Tuning a nanobody against a MarR family regulator

The surface this nanobody covers on its target, a bacterial MarR family transcriptional regulator, takes in one face of a helix, a short strand and the loops beside them. Charged and nonpolar side chains mingle across it. Every structure here is a computer model, and every effect on binding is predicted from those models rather than measured.

The target: MTTKRSLDIQVKRIYDSPAPDDGSRVLIDRLWPRGVSKERAGLDAWEKELAPSDELRRWYGHDPDHYDEFAARYRQELAEPARAAELDRLRALARAGRLTLLTATKDLPHGHVRVLTDVLTSS

The starting nanobody: QLQLVESGGGLVQAGGSLRLSCTASGSTSEAGWFRQGPGKEREFVAYITVRLGRTYYADSVKGRFTISRDNAKNTLYLQMNSLKSEDTAVYYCAAEDARDPGIKVWGKGTRVTVSS

Backbone model:
Amino acid sequence: MTTKRSLDIQVKRIYDSPAPDDGSRVLIDRLWPRGVSKERAGLDAWEKELAPSDELRRWYGHDPDHYDEFAARYRQELAEPARAAELDRLRALARAGRLTLLTATKDLPHGHVRVLTDVLTSS
Amino acid sequence: QLQLVESGGGLVQAGGSLRLSCTASGSTSEAGWFRQGPGKEREFVAYITVRLGRTYYADSVKGRFTISRDNAKNTLYLQMNSLKSEDTAVYYCAAEDARDPGIKVWGKGTRVTVSS
């Protein structure tokens, strides 16, 4: 009998009010969001190195026509050996309680946090 | 810049115990331990969150290792019990400066060798 691994991950915009049941609140943007103080953000962590590279972010430009290529390239960035320990850390955090991934990005269906959630849950 | 200094590593027989310390030069937010065994990639070991104070662990060490923090001393601890040869690694402390979040700082590491 292997230990069942169940991940409770939700995605919110950082501009949404923190909720008591958000659990661990982790920002996944490379740049600090405008108009948000550290106090108001209520973060447990800011994982800049797991966000898409500046090169990839600028190339994507939030253009839905580019989403499939963006997702493929971002998965490649997350697959680099240098990221493995941090991904495993986030998986362990999500097993310890709800993990809320935060971003300033408006277009959540065509954003990086969806890709990251898929990577975290697919182990 | 925040500086982290690990100590407490050494040679220990399998089944033994060690306590690692990591002293920070200033206040930290989230912090924890990683390790890198010979010829292997760095792996996550244990972490403690800032806001909720939760501790969480890699599956390979759960039940054997305990992370704790003394904020008054800016010191993070890793109590390692029931050590196995697979625990042999250089252990690294990692933390974010409370005044500059998003920037993870690493110590130079402390070596732990578990002999049979």

Numbering runs sequentially along each chain, with no antibody scheme. Each mutant is built on the best nanobody so far, called the parent.

Swapped into the starting design, Thr28→Tyr/Glu30→Met improves predicted binding. Glu30 forms a salt bridge with target Arg89 but sits near the like charge of target Glu47. Met30 instead rests against target Asp44, and binder Ser29 gains a hydrogen bond to that residue's backbone. Position 28 has no steady contact before or after. A better fit around Asp44 may explain the gain, though neither mutation can claim it alone. This mutant becomes the parent.

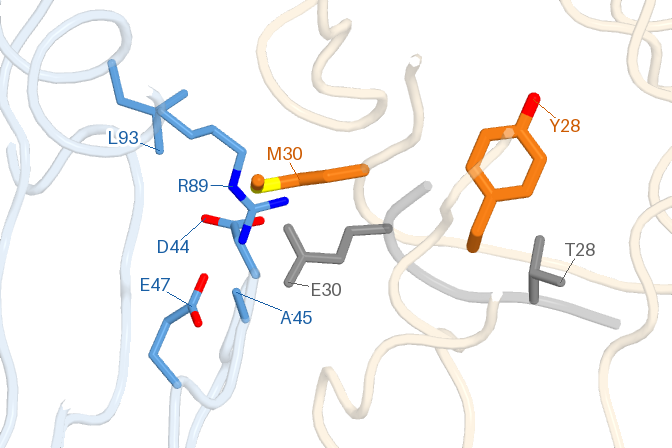
Glu30→Met and Thr28→Tyr, with old side chains gray, new ones orange, and target residues including Asp44, Glu47 and Arg89 blue. The close-ups each come from a single predicted structure, whose polar contacts are dashed; the text counts only contacts that most of the models share.

Here's the deal with Arg51→Leu/Asp100→Glu: it is predicted to bind far worse. In the parent, Arg51 hydrogen-bonds to the backbone of target Gly23 and pairs with target Asp44, while Asp100 pairs with target Lys38. The mutant cannot be placed reliably on the target. Glutamate keeps the charge at 100, so losing the arginine is the likelier cause.

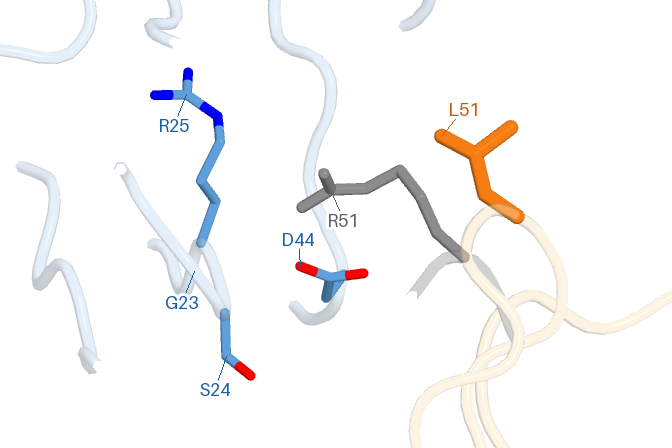
Arg51→Leu beside target Gly23, Ser24, Arg25 and Asp44.

For Tyr56→Leu/Glu96→Lys, the computation gives much weaker binding. Tyr56 lies against Ala92, Leu93 and Ala96 on the target helix, and binder Glu96 forms a salt bridge with target Arg89. No convincing complex emerges for the mutant. Removing the ring and placing a positive charge near an arginine could both contribute.

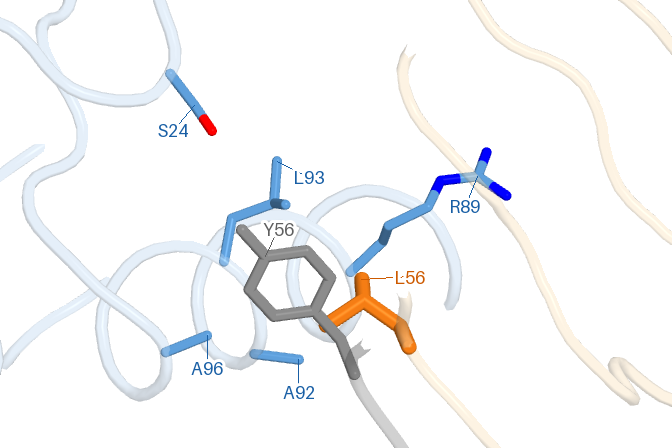
Tyr56→Leu with target Arg89, Ala92, Leu93 and Ala96.

With Glu96→Val/Pro101→Gln introduced, predicted affinity falls sharply. Val96 still touches target Ala45 but cannot pair with Arg89. Position 101 leaves target Trp32 and Lys38 for Leu43 and Ala45, and makes a backbone hydrogen bond with target Trp46, which binder Gly102 and Ile103 let go of. The lost charge or the rearranged binder loop may be responsible.

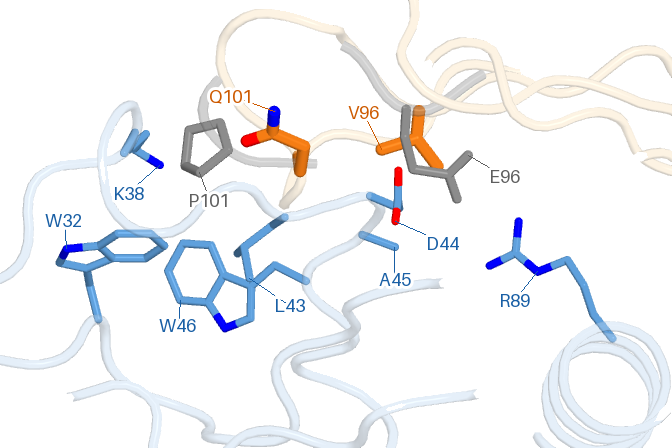
Pro101→Gln and Glu96→Val among target Trp32, Lys38, Ala45, Trp46 and Arg89.

Made in the parent, Thr49→Val strengthens modelled binding. Threonine only grazes target Ser24 and Leu93, whereas valine settles against target Asp44. Nearby, binder Phe34 gains contact with target Arg89, and binder Arg54 with target Ala96 and Gly97. Valine trades a hydroxyl for a methyl at nearly the same size, suggesting that this spot suits a small nonpolar group. Val49 is carried forward.

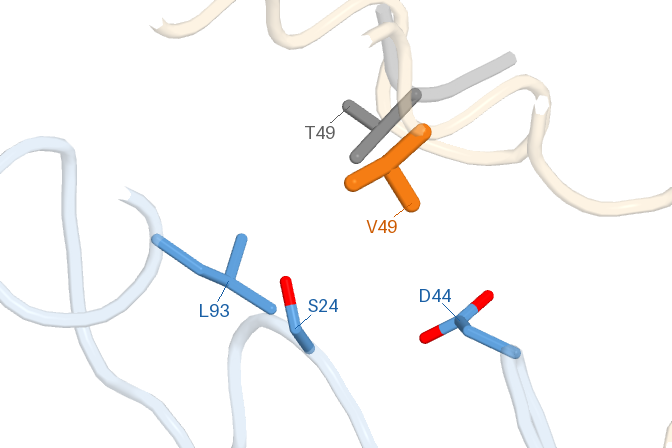
Thr49→Val near target Ser24, Asp44 and Leu93.

The story with Val49→Leu/Glu96→Pro is much poorer predicted binding. Leucine touches target Asp44 as valine does, but proline gives up the salt bridge to target Arg89 and finds no steady partner. Binder Ser29 also loses its hold on Asp44, and a new pairing of binder Asp100 with target Lys48 does not compensate. Leucine's bulk or proline's constrained backbone could be disturbing the fit.

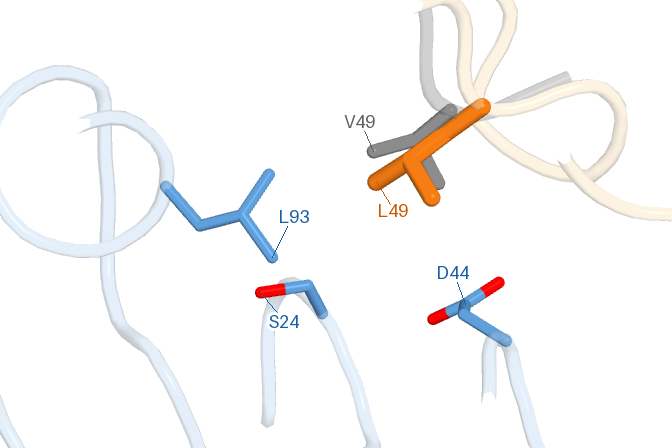
Val49→Leu near target Ser24, Asp44 and Leu93.

Computed for Val49→Phe/Arg51→Asn: far weaker binding. Both parent residues engage target Asp44, and the mutant has no trustworthy bound arrangement to inspect. Phenylalanine may crowd the site, while the short, neutral asparagine cannot reproduce arginine's salt bridge.

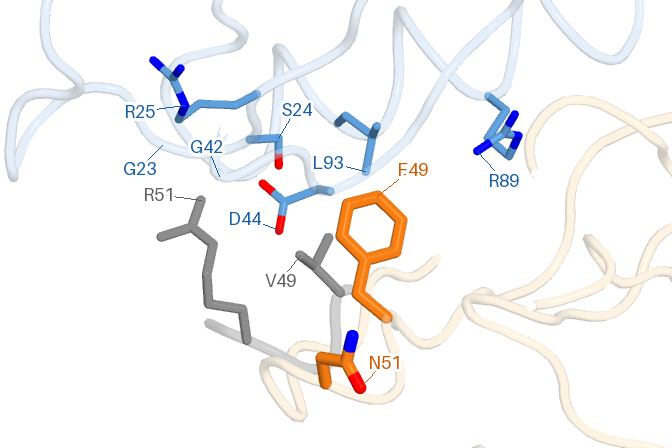
Val49→Phe and Arg51→Asn with target Gly23, Ser24, Asp44 and Leu93.

With Tyr47→Asp/Pro101→Tyr in place, expected affinity holds about steady. Position 47 exchanges packing against target Arg89 for a salt bridge with it. Pro101 touches target Ala45 in this parent, while the larger tyrosine reaches target Trp32, Lys38 and Trp46. Binder Phe34 and Arg54 lose contacts, so gains and losses may cancel. The parent stays.

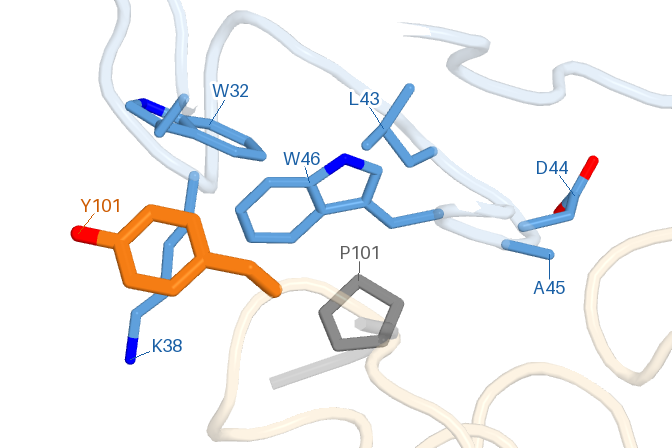
Pro101→Tyr among target Trp32, Lys38, Ala45 and Trp46.

Swapped into the parent, Arg54→Met/Pro101→Leu boosts predicted binding. Met54 keeps arginine's contact with target Ala96 but drops those with Gly97 and the Arg98 backbone. Position 101 shifts from target Ala45 to Leu43, and binder Met30 picks up Ala45. Both new side chains meet nonpolar partners, a plausible benefit, although their contributions cannot be separated. This is the new parent.

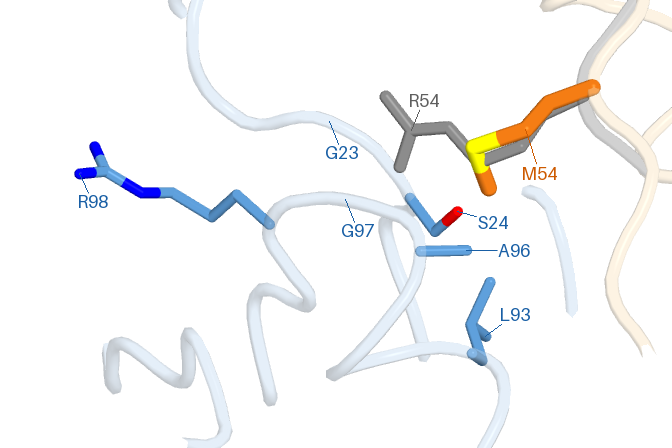
Arg54→Met beside target Leu93, Ala96, Gly97 and Arg98.

Here's how Ser29→Tyr/Met30→Asn fares: it is predicted to bind worse. Ser29 nestles against target Asp44 and hydrogen-bonds to its backbone, whereas the bulky tyrosine only brushes it. Asn30 supplies its own bond to that backbone but loses methionine's packing on target Asp44 and Ala45. The replacement bond apparently cannot make up for a looser fit.

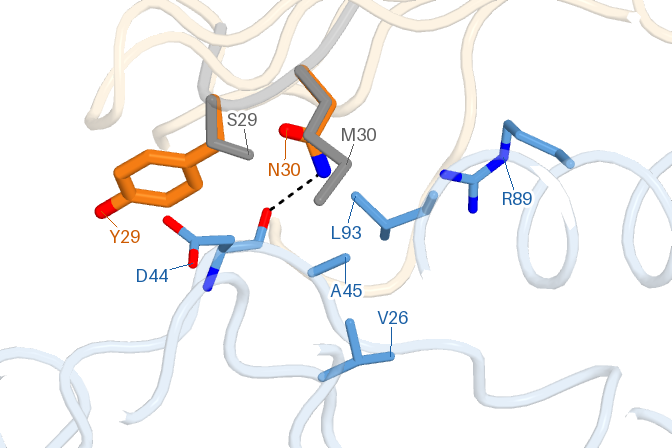
Met30→Asn and Ser29→Tyr with target Val26, Asp44 and Ala45.

For Thr55→Leu, computed binding is essentially unaltered. Either side chain merely skims target Ala96, so the added hydrophobic bulk probably has little to press against. The parent keeps threonine.

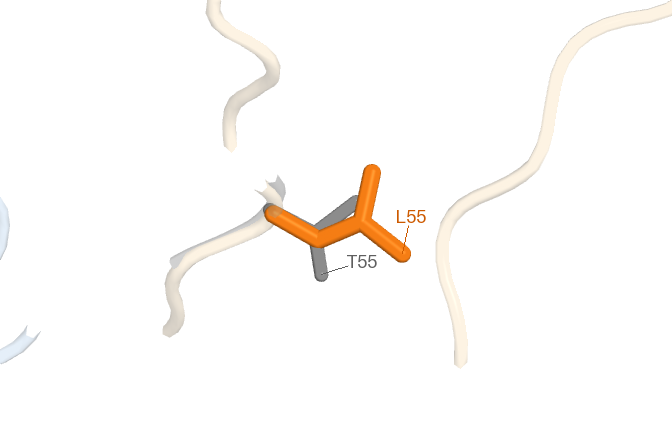
Thr55→Leu, with no target residue close enough to be drawn.

With Met30→Ile/Arg51→Tyr introduced, modelled affinity drops steeply. The parent's Met30 lies against target Asp44 and Ala45, and its Arg51 links target Gly23 and Asp44. The mutant's position on the target is too uncertain to assign contacts. Losing the positive charge is again a reasonable suspect, though branched isoleucine may also fit poorly.

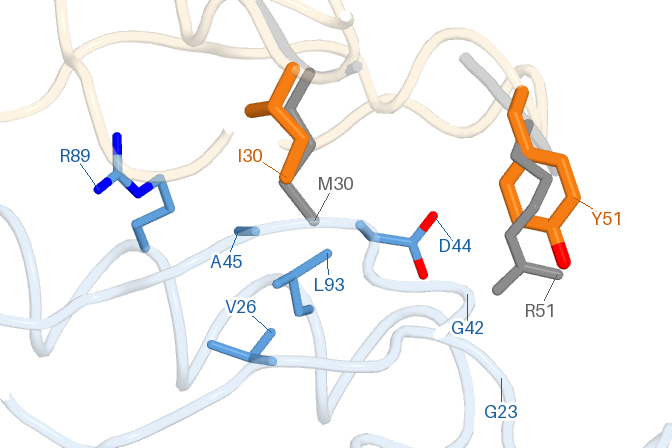
Met30→Ile and Arg51→Tyr with target Gly23, Gly42, Asp44 and Ala45.

Put into the parent, the reversion Met30→Glu leaves predicted binding about the same. Glutamate keeps the contact with target Asp44, loses Ala45 and sits near Glu47 again. It also pairs with target Arg89, while binder Glu96 gives up that salt bridge and hydrogen-bonds to the backbone of target Trp46. The acids seem able to trade roles, and methionine has no clear advantage in this background. The parent is unchanged.

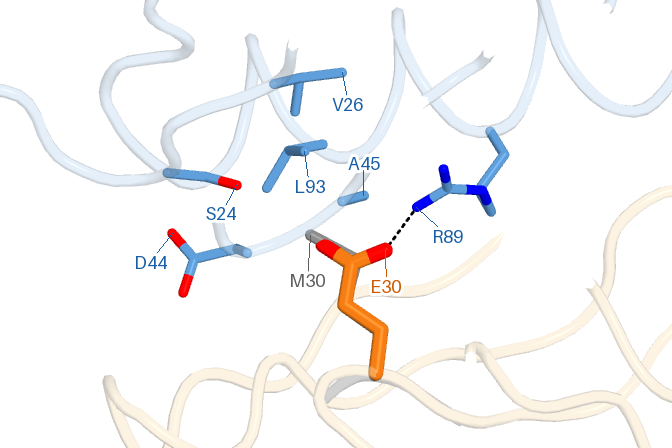
Met30→Glu near target Asp44, Ala45 and Arg89.

The upshot for Tyr47→His/Tyr56→Phe is predicted binding much like the parent's. His47 preserves the packing against target Arg89 and adds a hydrogen bond to it. Phe56 loses tyrosine's hydrogen bond to Arg89 but still covers target Arg89, Ala92 and Leu93. The ring at 56 may matter more than its hydroxyl, though histidine could be compensating. Neither mutation is kept.

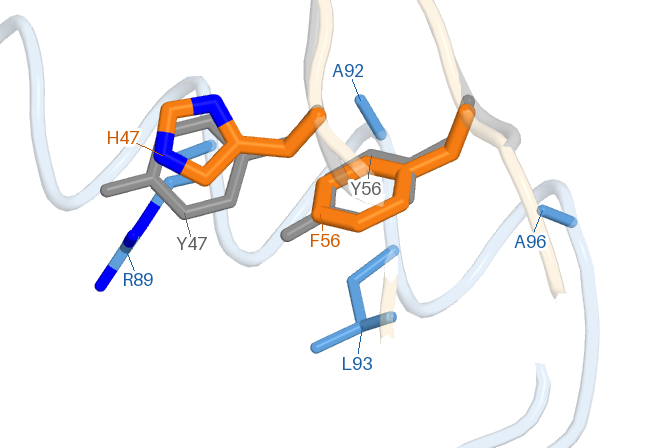
Tyr56→Phe and Tyr47→His with target Arg89, Ala92, Leu93 and Ala96.

Computed for Arg51→Tyr/Lys104→Glu: much weaker binding. Arg51 and Lys104 form salt bridges with target Asp44 and Glu86, respectively, and the mutant yields no dependable complex. Removing one positive charge and reversing the other probably spoils the match to these acidic partners.

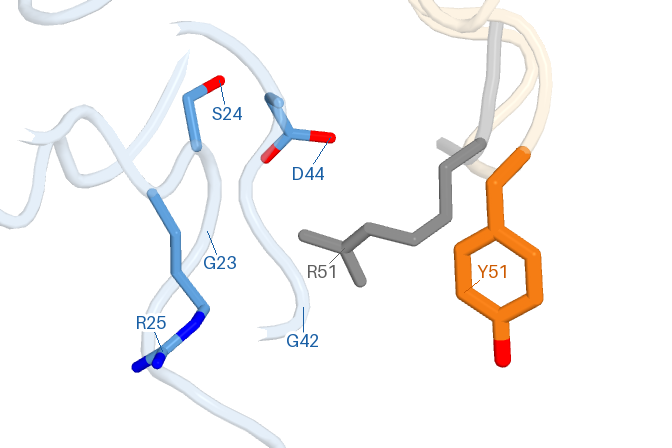
Arg51→Tyr beside target Gly23, Arg25, Gly42 and Asp44.

With Met54→Gln/Tyr56→Glu introduced, predicted affinity falls. Gln54 loses methionine's contact with target Ala96 and scarcely reaches Ser24 and Leu93. Glu56 still touches target Ala92 and Leu93, but loses tyrosine's packing and hydrogen bond with Arg89 and forms no salt bridge in return. These polar side chains seem a poorer cover for this largely nonpolar stretch of helix.

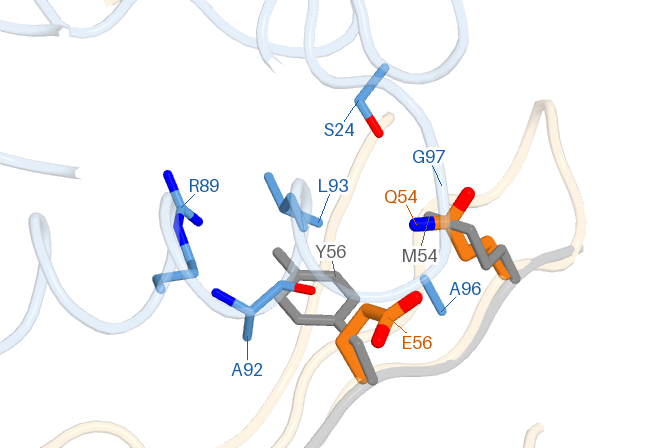
Tyr56→Glu and Met54→Gln with target Arg89, Ala92, Leu93 and Ala96.

The best design overall carries Thr28→Tyr/Glu30→Met/Thr49→Val/Arg54→Met/Pro101→Leu. It is predicted to bind far better than the starting nanobody, and its interface is modelled with confidence.

Its sequence: QLQLVESGGGLVQAGGSLRLSCTASGSYSMAGWFRQGPGKEREFVAYIVVRLGMTYYADSVKGRFTISRDNAKNTLYLQMNSLKSEDTAVYYCAAEDARDLGIKVWGKGTRVTVSS

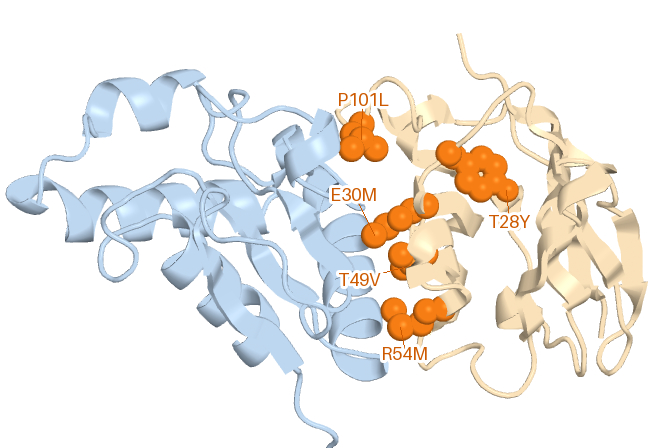
The final complex, with the target pale blue, the binder pale orange and side chains that differ from the start as orange spheres.

The predictions favor a binder that holds both the target's Asp44 loop and its Arg89 helix. At the loop, that means arginine at binder position 51, a small hydrogen-bonding serine at 29 and a compact nonpolar valine at 49, the only improvement traced to a single mutation. Position 30 accepts methionine or glutamate, and Leu101 adds nonpolar contact with target Leu43.

Along the helix, they favor an aromatic ring at binder position 56 and nonpolar methionine at 54, alongside the unvaried Phe34 and Phe44. Binder Glu96, Lys104 and Asp59 offer opposite charges to target Arg89, Glu86 and Arg95, respectively. Binder positions 47 and 55 appear more forgiving.

The main things to avoid are replacing binder Arg51 or Glu96: every mutant that does so is predicted to bind far worse, although each carries a second mutation. With the same caveat, the models discourage extra bulk at 29 or 49, losing the ring at 56 and reversing the charge at 104.